The target is a DUF3168 domain-containing protein, possibly one domain of a longer chain.
Target sequence: MIEIHLNTRLAPLVDGRLYPGVAPEGAAKPYLVYTVVSQPQSFTLSGPDGGGDANVQVTCWSDDHVEALQTAQALLEEATRSGAEGFGCAGAQRVPDDHDAGLYGIGWEFTLTPLE
Starting antibody, heavy-chain and light-chain variable domains, numbered sequentially along each chain: VH: QVQLQESGPGLVKPSETLSLTCTVSGGSKSFSIFFWGWIRQPPGKGLEWIGSIHSGGITNYNPSLKSRVTISVDTSKNQFSLKMNSMTAADTAVYYCARVFHLIIYGGGEHIVEFVSYWGQGTLVTVSS VL: QSALTQPPSVSGAPGQRVAISCTGSSALIGPGNEVHWYQQLPRTAPKLLIYGNSLRFSGVPDRFSGSQSGTSASLVITGLQPEDEADYFCQSFDNSLRALVFGTGTKVTVL

Modelled complex:
């Protein structure tokens, strides 16, 4: 599952603070929130291939804007690192920056190719 | 909030090596996502960047100083250090350690954005015989 | 030239507006070359004020603003306060030298 690989690859950037969907109340900063936006199914002559590329949005949140920016850069570099296990990255797009409840959200939408 | 504290000798003899350590406390525990740097300021004068280091050991030095500067990092202690060889009276300055933002933007050639987000309080180093 | 030039000093009365210029070559200031600003109160370390030409760092009052046009950048202080009396430095990154470059500094005096 792509979620297992997201956790293995990305959680170390933020000392394990990677959360699906929504962060816990009072979570320490910075943290990452991810959403699997879509995973279209593709097919071969042998039938379904078990899952195509996943579109995953990952947002870094911090109350320090510079910290959010730096963490988001580290996120991009790790998600796109060549030869890494679990998934490859076919594309990345910056999502609109967000500011909510005193927090800065800076994120990417990745197109990730599962490698098993 | 992140805090940076310089430590080391305040007096260095000419031709000797300066050795300073910066201890990082507070703030994020993700030492590995930032660059760390040294900047100096001669009394009554402007600021001069010495160099920066990423926690993975990648360094970038001021070209005018790089022949005599070494910056190193110890991630297990949240510390980084400066060694500067062959000190002269011209090297008398307040030395600041710093947390450095560093971003490489790709596309159309590399473009680097770099600035200092937090400064230590500074330590005066005097070079005197 | 690889230098960032600032006026040595500017002054204003409390409540007034002051502007500090920072000029350099197109290698230091221009599209894709952001300018950052620091405040250094007497006998203290510098502190980040403005980054990315115009973004205020955490805790910086909105009377501080930055802008960039051509090969020049400007820090503006409106509603000048006595505690704004300090040295101000601009800074950019020289991509050809791969080096942080600080401006010459400007002393702001509150009259």
């Amino acid at each position: 599952m792509i979620e297992i690989h997201l956790n293995t690859r990305l959680a170390p950037l933020v000392d394990g603070r990677l959360y699906p969907g929504v962060a816990p109340e009072g979570a320490a900063k910075p943290y990452l929130v991810y959403t699997v936006v879509s995973q279209p199914q593709s097919f071969t002559l042998s039938g379904p291939d078990g899952g195509g590329d996943a579109n995953v949005q990952v947002t870094c949140w911090s109350d320090d804007h510079v910290e959010a920016l730096q963490t988001a850069q580290a996120l991009l570099e790790e998600a796109t690192r060549s030869g890494a296990e679990g998934f490859g990255c076919a594309g990345a797009q910056r999502v609109p920056d967000d500011h909510d409840a005193g927090l800065y959200g800076i994120g990417w939408e990745f197109t990730l190719t599962p490698l098993e | 909030q992140v805090q940076l504290q310089e430590s080391g000798p305040g007096l260095v003899k000419p031709s000797e090596t300066l050795s300073l350590t910066c201890t990082v406390s507070g703030g994020s525990k993700s030492f590995s996502i930032f660059f760390w740097g040294w900047i100096r300021q001669p009394p009554g004068k402007g600021l001069e960047w010495i160099g920066s280091i990423h926690s993975g050991g990648i360094t970038n030095y001021n070209p005018s100083l790089k022949s005599r500067v070494t910056i190193s990092v110890d991630t297990s202690k949240n510390q980084f250090s400066l060694k500067m060889n062959s000190m002269t009276a011209a090297d008398t300055a307040v030395y600041y350690c710093a947390r450095v933002f560093h971003l490489i933007i790709y596309g159309g050639g590399e473009h680097i954005v770099e600035f200092v987000s937090y400064w230590g309080q500074g330590t005066l180093v005097t070079v005197s015989s | 030239q690889s230098a960032l030039t600032q006026p040595p000093s500017v002054s204003g009365a409390p409540g007034q507006r002051v502007a500090i210029s920072c000029t350099g070559s197109s290698a230091l200031i221009g599209p894709g070359n952001e300018v950052h600003w620091y405040q250094q109160l007497p006998r203290t370390a510098p502190k980040l004020l403005i980054y990315g030409n115009s973004l205020r760092f955490s805790g910086v009052p909105d009377r501080f603003s930055g802008s960039q046009s051509g090969t020049s950048a400007s820090l503006v202080i409106t509603g000048l306060q006595p505690e704004d009396e300090a040295d101000y430095f601009c800074q950019s990154f020289d991509n050809s030298l791969r080096a942080l470059v600080f401006g010459t500094g400007t002393k702001v005096t509150v009259l």
Both the structures and the binding effects described here are computed, the effects by scoring model-generated interfaces; nothing is measured.

The first mutant carries one heavy-chain change, F101V, in CDR-H3. In the starting design, Phe101 lies against target Val66, Leu69 and Gln70. The mutant is predicted to bind better than the start and becomes the template. Val101 keeps only the Val66 contact, while its neighbors rearrange: heavy-chain Leu103 moves from target Gln73 to Leu69, the backbone of Ile104 hydrogen-bonds to Gln73, and Tyr106 reaches Leu76. A plausible reading is that the smaller side chain leaves room for the rest of the loop to settle on the target.

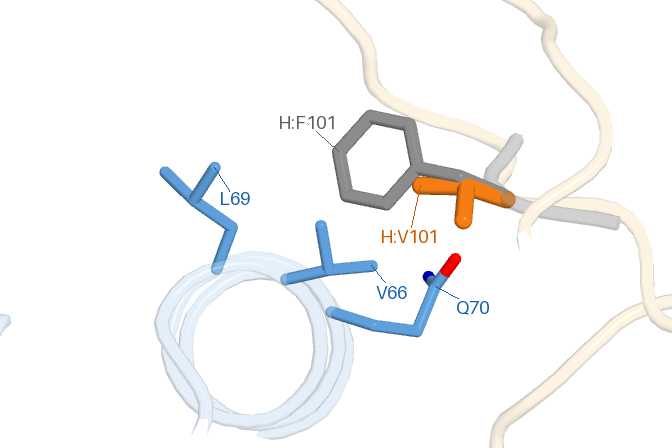
Heavy-chain F101V beside target Val66, Leu69 and Gln70, with the old side chain in gray, the new one in orange and the target's residues in blue. Here and below, any dashes link polar atoms that lie close in one sampled model; the discussion ignores those that don't recur across predictions.

The next mutant makes the heavy-chain change I33E in CDR-H1. Ile33 rests on target Gln70, Thr71 and Ala74, a largely uncharged stretch of helix. The modelled interface deteriorates badly, and the template stays as it is. The model no longer places the loop reliably enough to read contacts for Glu33. The likely reason is that a negative charge is a poor replacement for an apolar side chain lying against Ala74 and its neighbors.

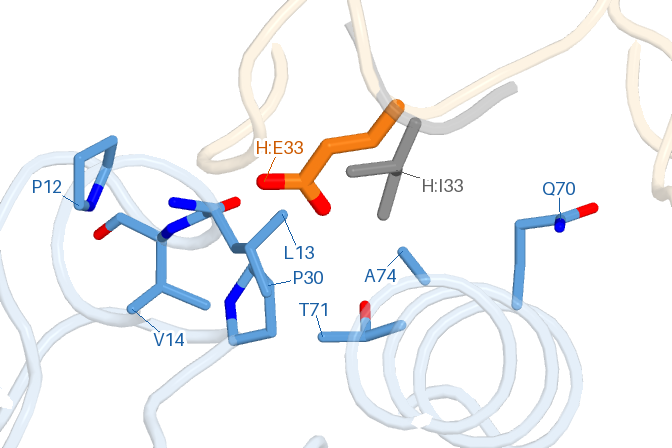
Heavy-chain I33E, laid onto the earlier design's pose, near target Gln70, Thr71 and Ala74.

Two heavy-chain changes in CDR-H3 come together now: I104V + S117R. Ile104 covers target Gln73 with its side chain and hydrogen-bonds to it through its backbone; Ser117 makes only marginal contact with target Val66. This mutant is predicted to bind far worse, so neither change is kept. Neither new residue has a dependable modelled position. I104V is a modest trim and S117R brings in a long, charged side chain, but the pair is not separated here, and the contacts cannot say which does the harm.

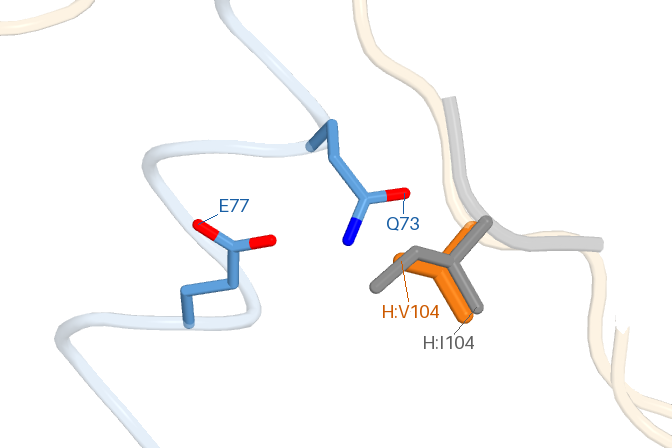
Heavy-chain I104V near target Gln73 and Glu77.

A triple mutant follows, with Y106L in the heavy-chain and Y51H + F57L in the light-chain. Heavy-chain Tyr106 lies on target Leu76. Light-chain Tyr51, a framework residue, hydrogen-bonds to target His65 and also covers Val66, which light-chain Phe57 in CDR-L2 touches as well. The mutant is predicted to bind worse, and the template is unchanged. Leu106 still meets Leu76, and heavy-chain Leu103 gains target Gln73, but His51 has only faint contact with the target and Leu57 has no lasting one. Losing aromatic surface on the light-chain side probably contributes, though the three changes cannot be told apart.

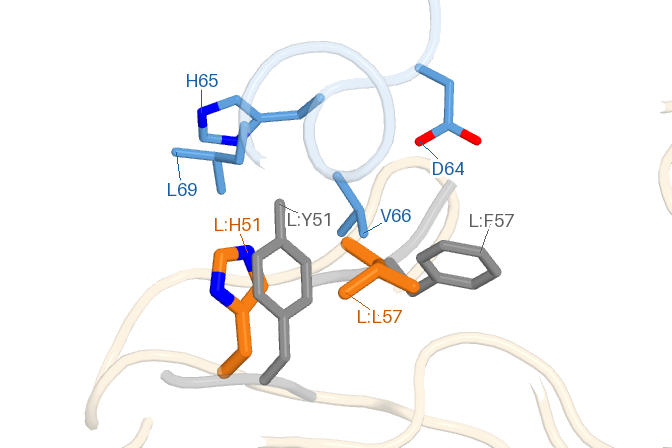
Light-chain Y51H and F57L near target Asp64, His65, Val66 and Leu69.

Another triple mutant combines S30H + F34Y in heavy-chain CDR-H1 with F57V in light-chain CDR-L2. In the template, Ser30 is only loosely near target Glu67, Phe34 sits on Gln70, and light-chain Phe57 covers Val66. The modelled interface is worse, and all three changes are dropped. His30 now meets target Pro30 and Tyr34 keeps Gln70, but Val57 holds no steady contact. Valine may simply be too small to replace phenylalanine at light-chain 57; even so, the other two changes could share the blame.

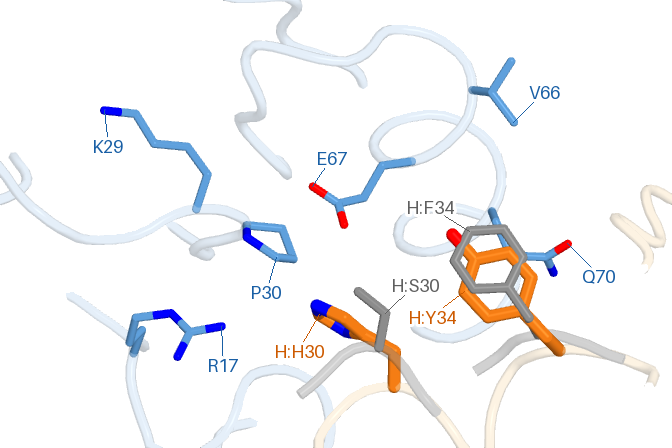
Heavy-chain S30H and F34Y near target Pro30, Glu67 and Gln70.

Light-chain position 57 is changed alone in the next mutant, F57R. The residue being replaced is the same Phe57 that covers target Val66. The prediction is level with the template, which therefore stays. Arg57 keeps Val66 and adds a salt bridge to target Asp64. Elsewhere, heavy-chain Arg99 gains a salt bridge to Glu67 and Leu103 touches Gln70. Perhaps the new charge pairing only makes up for the lost aromatic surface.

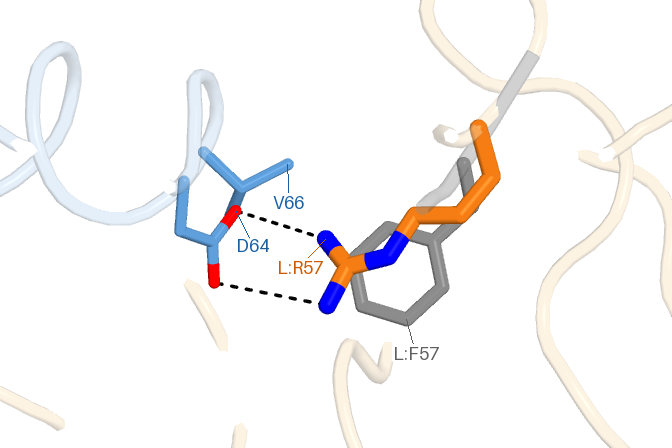
Light-chain F57R near target Asp64 and Val66.

F57R then returns in the light-chain alongside two heavy-chain changes, S30T + I104T. Ser30 has its loose contact with target Glu67, Ile104 its side-chain and backbone contacts with Gln73, and light-chain Phe57 its place on Val66. This mutant is predicted to bind better, and all three changes enter the template. Thr30 reaches target Pro30, Thr104 keeps the backbone hydrogen bond to Gln73, and Arg57 again pairs with Asp64 while touching Val66. Leu103 also gains Gln73. Since F57R alone is neutral, the gain seems to need at least one of its partners, but which one is unresolved.

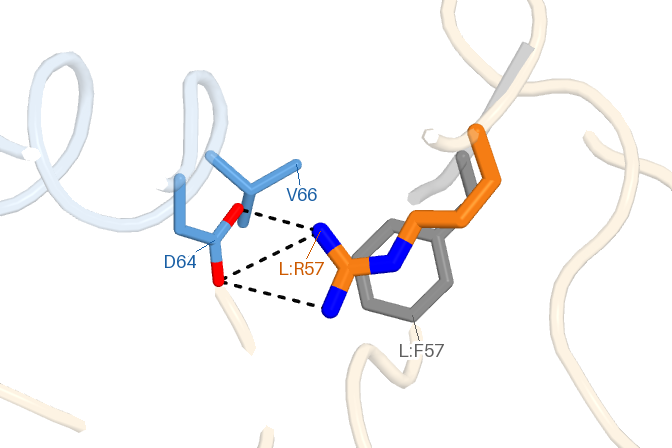
Light-chain F57R near target Asp64 and Val66, in the mutant that also carries heavy-chain S30T and I104T.

The next change is Y118N, late in heavy-chain CDR-H3, where Tyr118 only grazes target Asp64. The modelled interface improves, and Asn118 joins the template. The contacts do not explain why: Asn118 has no steady contact with the target, and heavy-chain Val101 loses its hold on Val66.

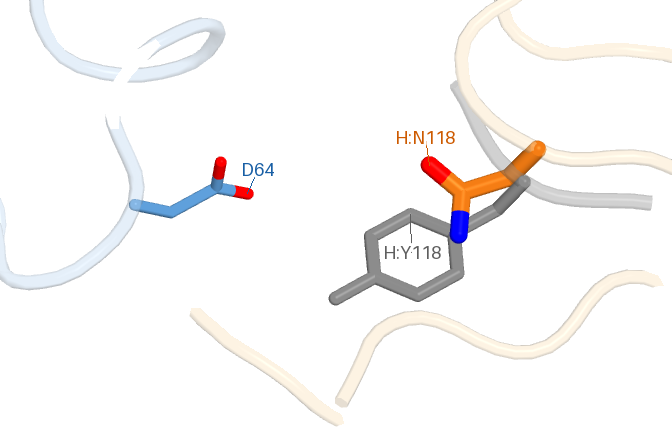
Heavy-chain Y118N near target Asp64.

In light-chain CDR-L2, L55K replaces a leucine that has slight contact with target His65. The prediction hardly moves, and the template keeps Leu55. Lys55 lies more fully against His65, yet this extra contact brings no visible benefit, possibly because a flexible lysine gains little from resting on that surface.

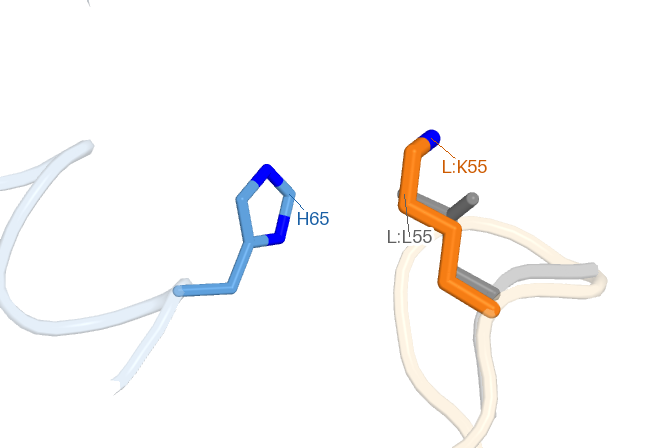
Light-chain L55K near target His65.

R57N tests the arginine now in the template at light-chain 57, which pairs with target Asp64. The mutant is predicted to bind worse, and Arg57 stays. Asn57 loses the salt bridge and has only weak contact with Val66, although heavy-chain Val101 recovers its own contact there. Because this is a single change, it ties the loss to position 57; the missing positive charge opposite Asp64 is the likely cause.

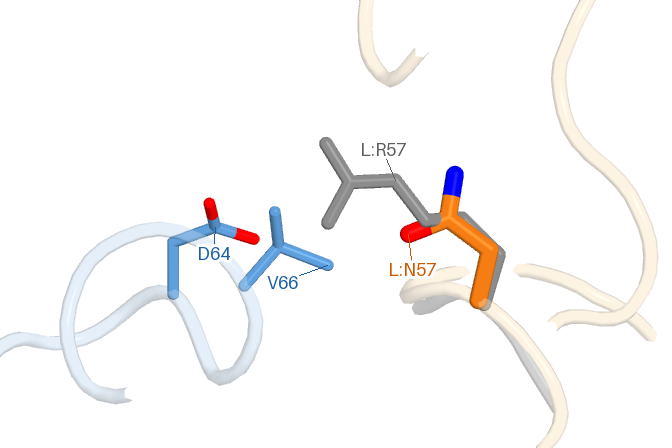
Light-chain R57N near target Asp64 and Val66.

Two changes away from the target are paired next: G56S in heavy-chain CDR-H2 and L100A in light-chain CDR-L3. Neither Gly56 nor Leu100 has a steady target contact. The mutant is predicted to bind better, and both changes are carried forward. Ser56 and Ala100 do not touch the target either. Heavy-chain Tyr106 gains a hydrogen bond to target Glu77, while the backbone of Ile33 loses one to Gln70. Any effect of the two changes must be indirect, and the contacts show neither how it works nor which change matters.

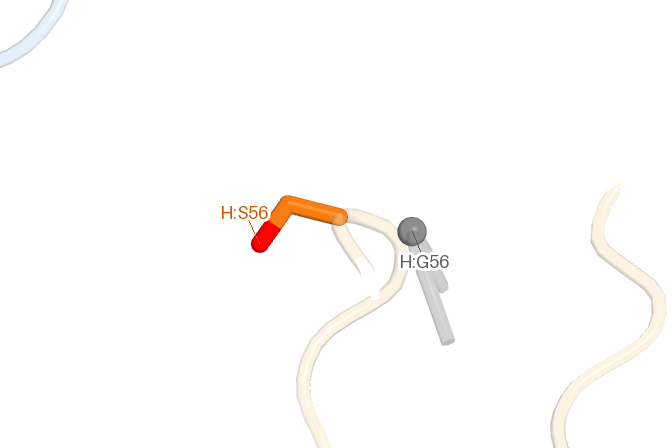
Heavy-chain G56S, with no target residue close enough to be drawn.

V100I enlarges a heavy-chain CDR-H3 side chain that only brushes target Gln70. The mutant scores about the same as the template, which is kept. Ile100 has the same slight contact, so the extra bulk appears to find nothing new on the target.

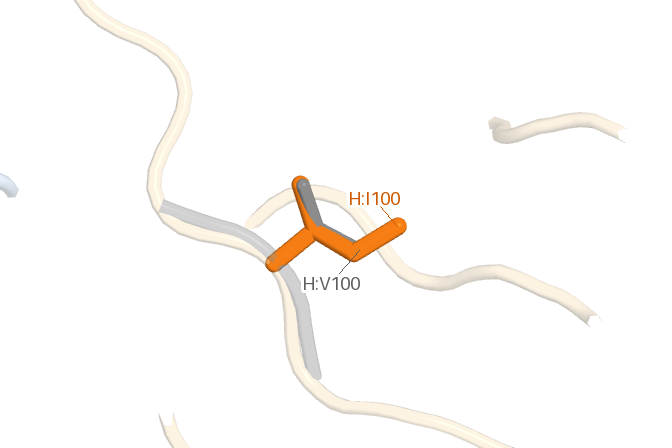
Heavy-chain V100I, with no target residue close enough to be drawn.

L55K appears again in the light-chain, this time with heavy-chain G108V in CDR-H3. Leu55 has its slight contact with target His65, and Gly108 has none. Once more there is no clear shift in predicted binding, and neither change is adopted. Lys55 settles on His65 as before, and Val108 remains clear of the target, which fits a neutral result.

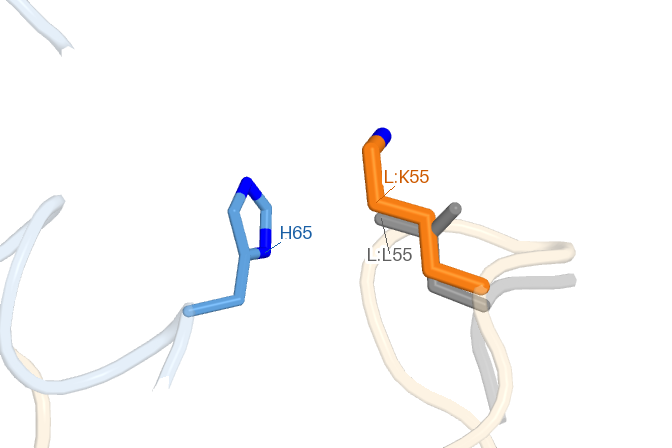
Light-chain L55K near target His65, in the mutant that also carries heavy-chain G108V.

T30K changes the heavy-chain CDR-H1 threonine that touches target Pro30 and Glu67. The mutant is predicted to bind worse, so Thr30 remains. Lys30 keeps both contacts and even adds a salt bridge to Glu67, so the listed contacts do not account for the loss. An added charge pair is evidently no guarantee of a better prediction.

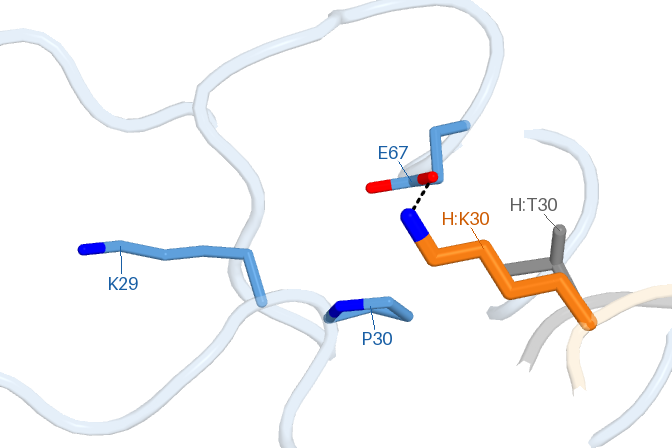
Heavy-chain T30K near target Lys29, Pro30 and Glu67.

The best design overall is the template from the G56S + L100A mutant. It carries S30T, G56S, F101V, I104T and Y118N in the heavy-chain and F57R and L100A in the light-chain, and it is predicted to bind far better than the start.
Final sequences: VH: QVQLQESGPGLVKPSETLSLTCTVSGGSKTFSIFFWGWIRQPPGKGLEWIGSIHSSGITNYNPSLKSRVTISVDTSKNQFSLKMNSMTAADTAVYYCARVVHLTIYGGGEHIVEFVSNWGQGTLVTVSS VL: QSALTQPPSVSGAPGQRVAISCTGSSALIGPGNEVHWYQQLPRTAPKLLIYGNSLRRSGVPDRFSGSQSGTSASLVITGLQPEDEADYFCQSFDNSLRAAVFGTGTKVTVL

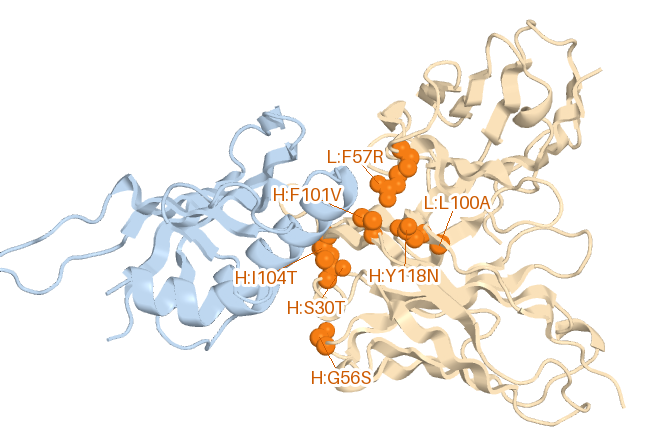
The whole final complex, with the target in pale blue, the binder in pale orange and the side chains that differ from the start as orange spheres.

The predictions favor a binder that lays its heavy-chain CDR-H1 and CDR-H3 along the target helix from His65 to Glu77, with the light-chain covering the end near Asp64. Heavy-chain 33 suits an apolar side chain such as isoleucine against Gln70 and Thr71; an acid there is strongly disfavored. At heavy-chain 30, threonine is preferred to lysine, despite the nearby Glu67. Heavy-chain 101 favors valine over the bulkier phenylalanine. Heavy-chain 103 offers a leucine to Leu69, Gln70 and Gln73, while 102 and 104 hold Gln70 and Gln73 through their backbones. Threonine is accepted at 104 as part of a better combination.

Light-chain 57 needs reach. Arginine can pair with Asp64 and still cover Val66, and cutting it to asparagine costs predicted binding. Against the original phenylalanine, arginine alone is only neutral, and leucine and valine appear only in weaker combinations. Aromatic residues at heavy-chain 34, 106 and 115 and light-chain 51 also line the modelled interface. Keeping them is sensible, but no single change tests any of them. The wider caution is to avoid burying a negative charge against the helix, and not to assume that every added contact or salt bridge will help: L55K and T30K each gain one without improving the prediction.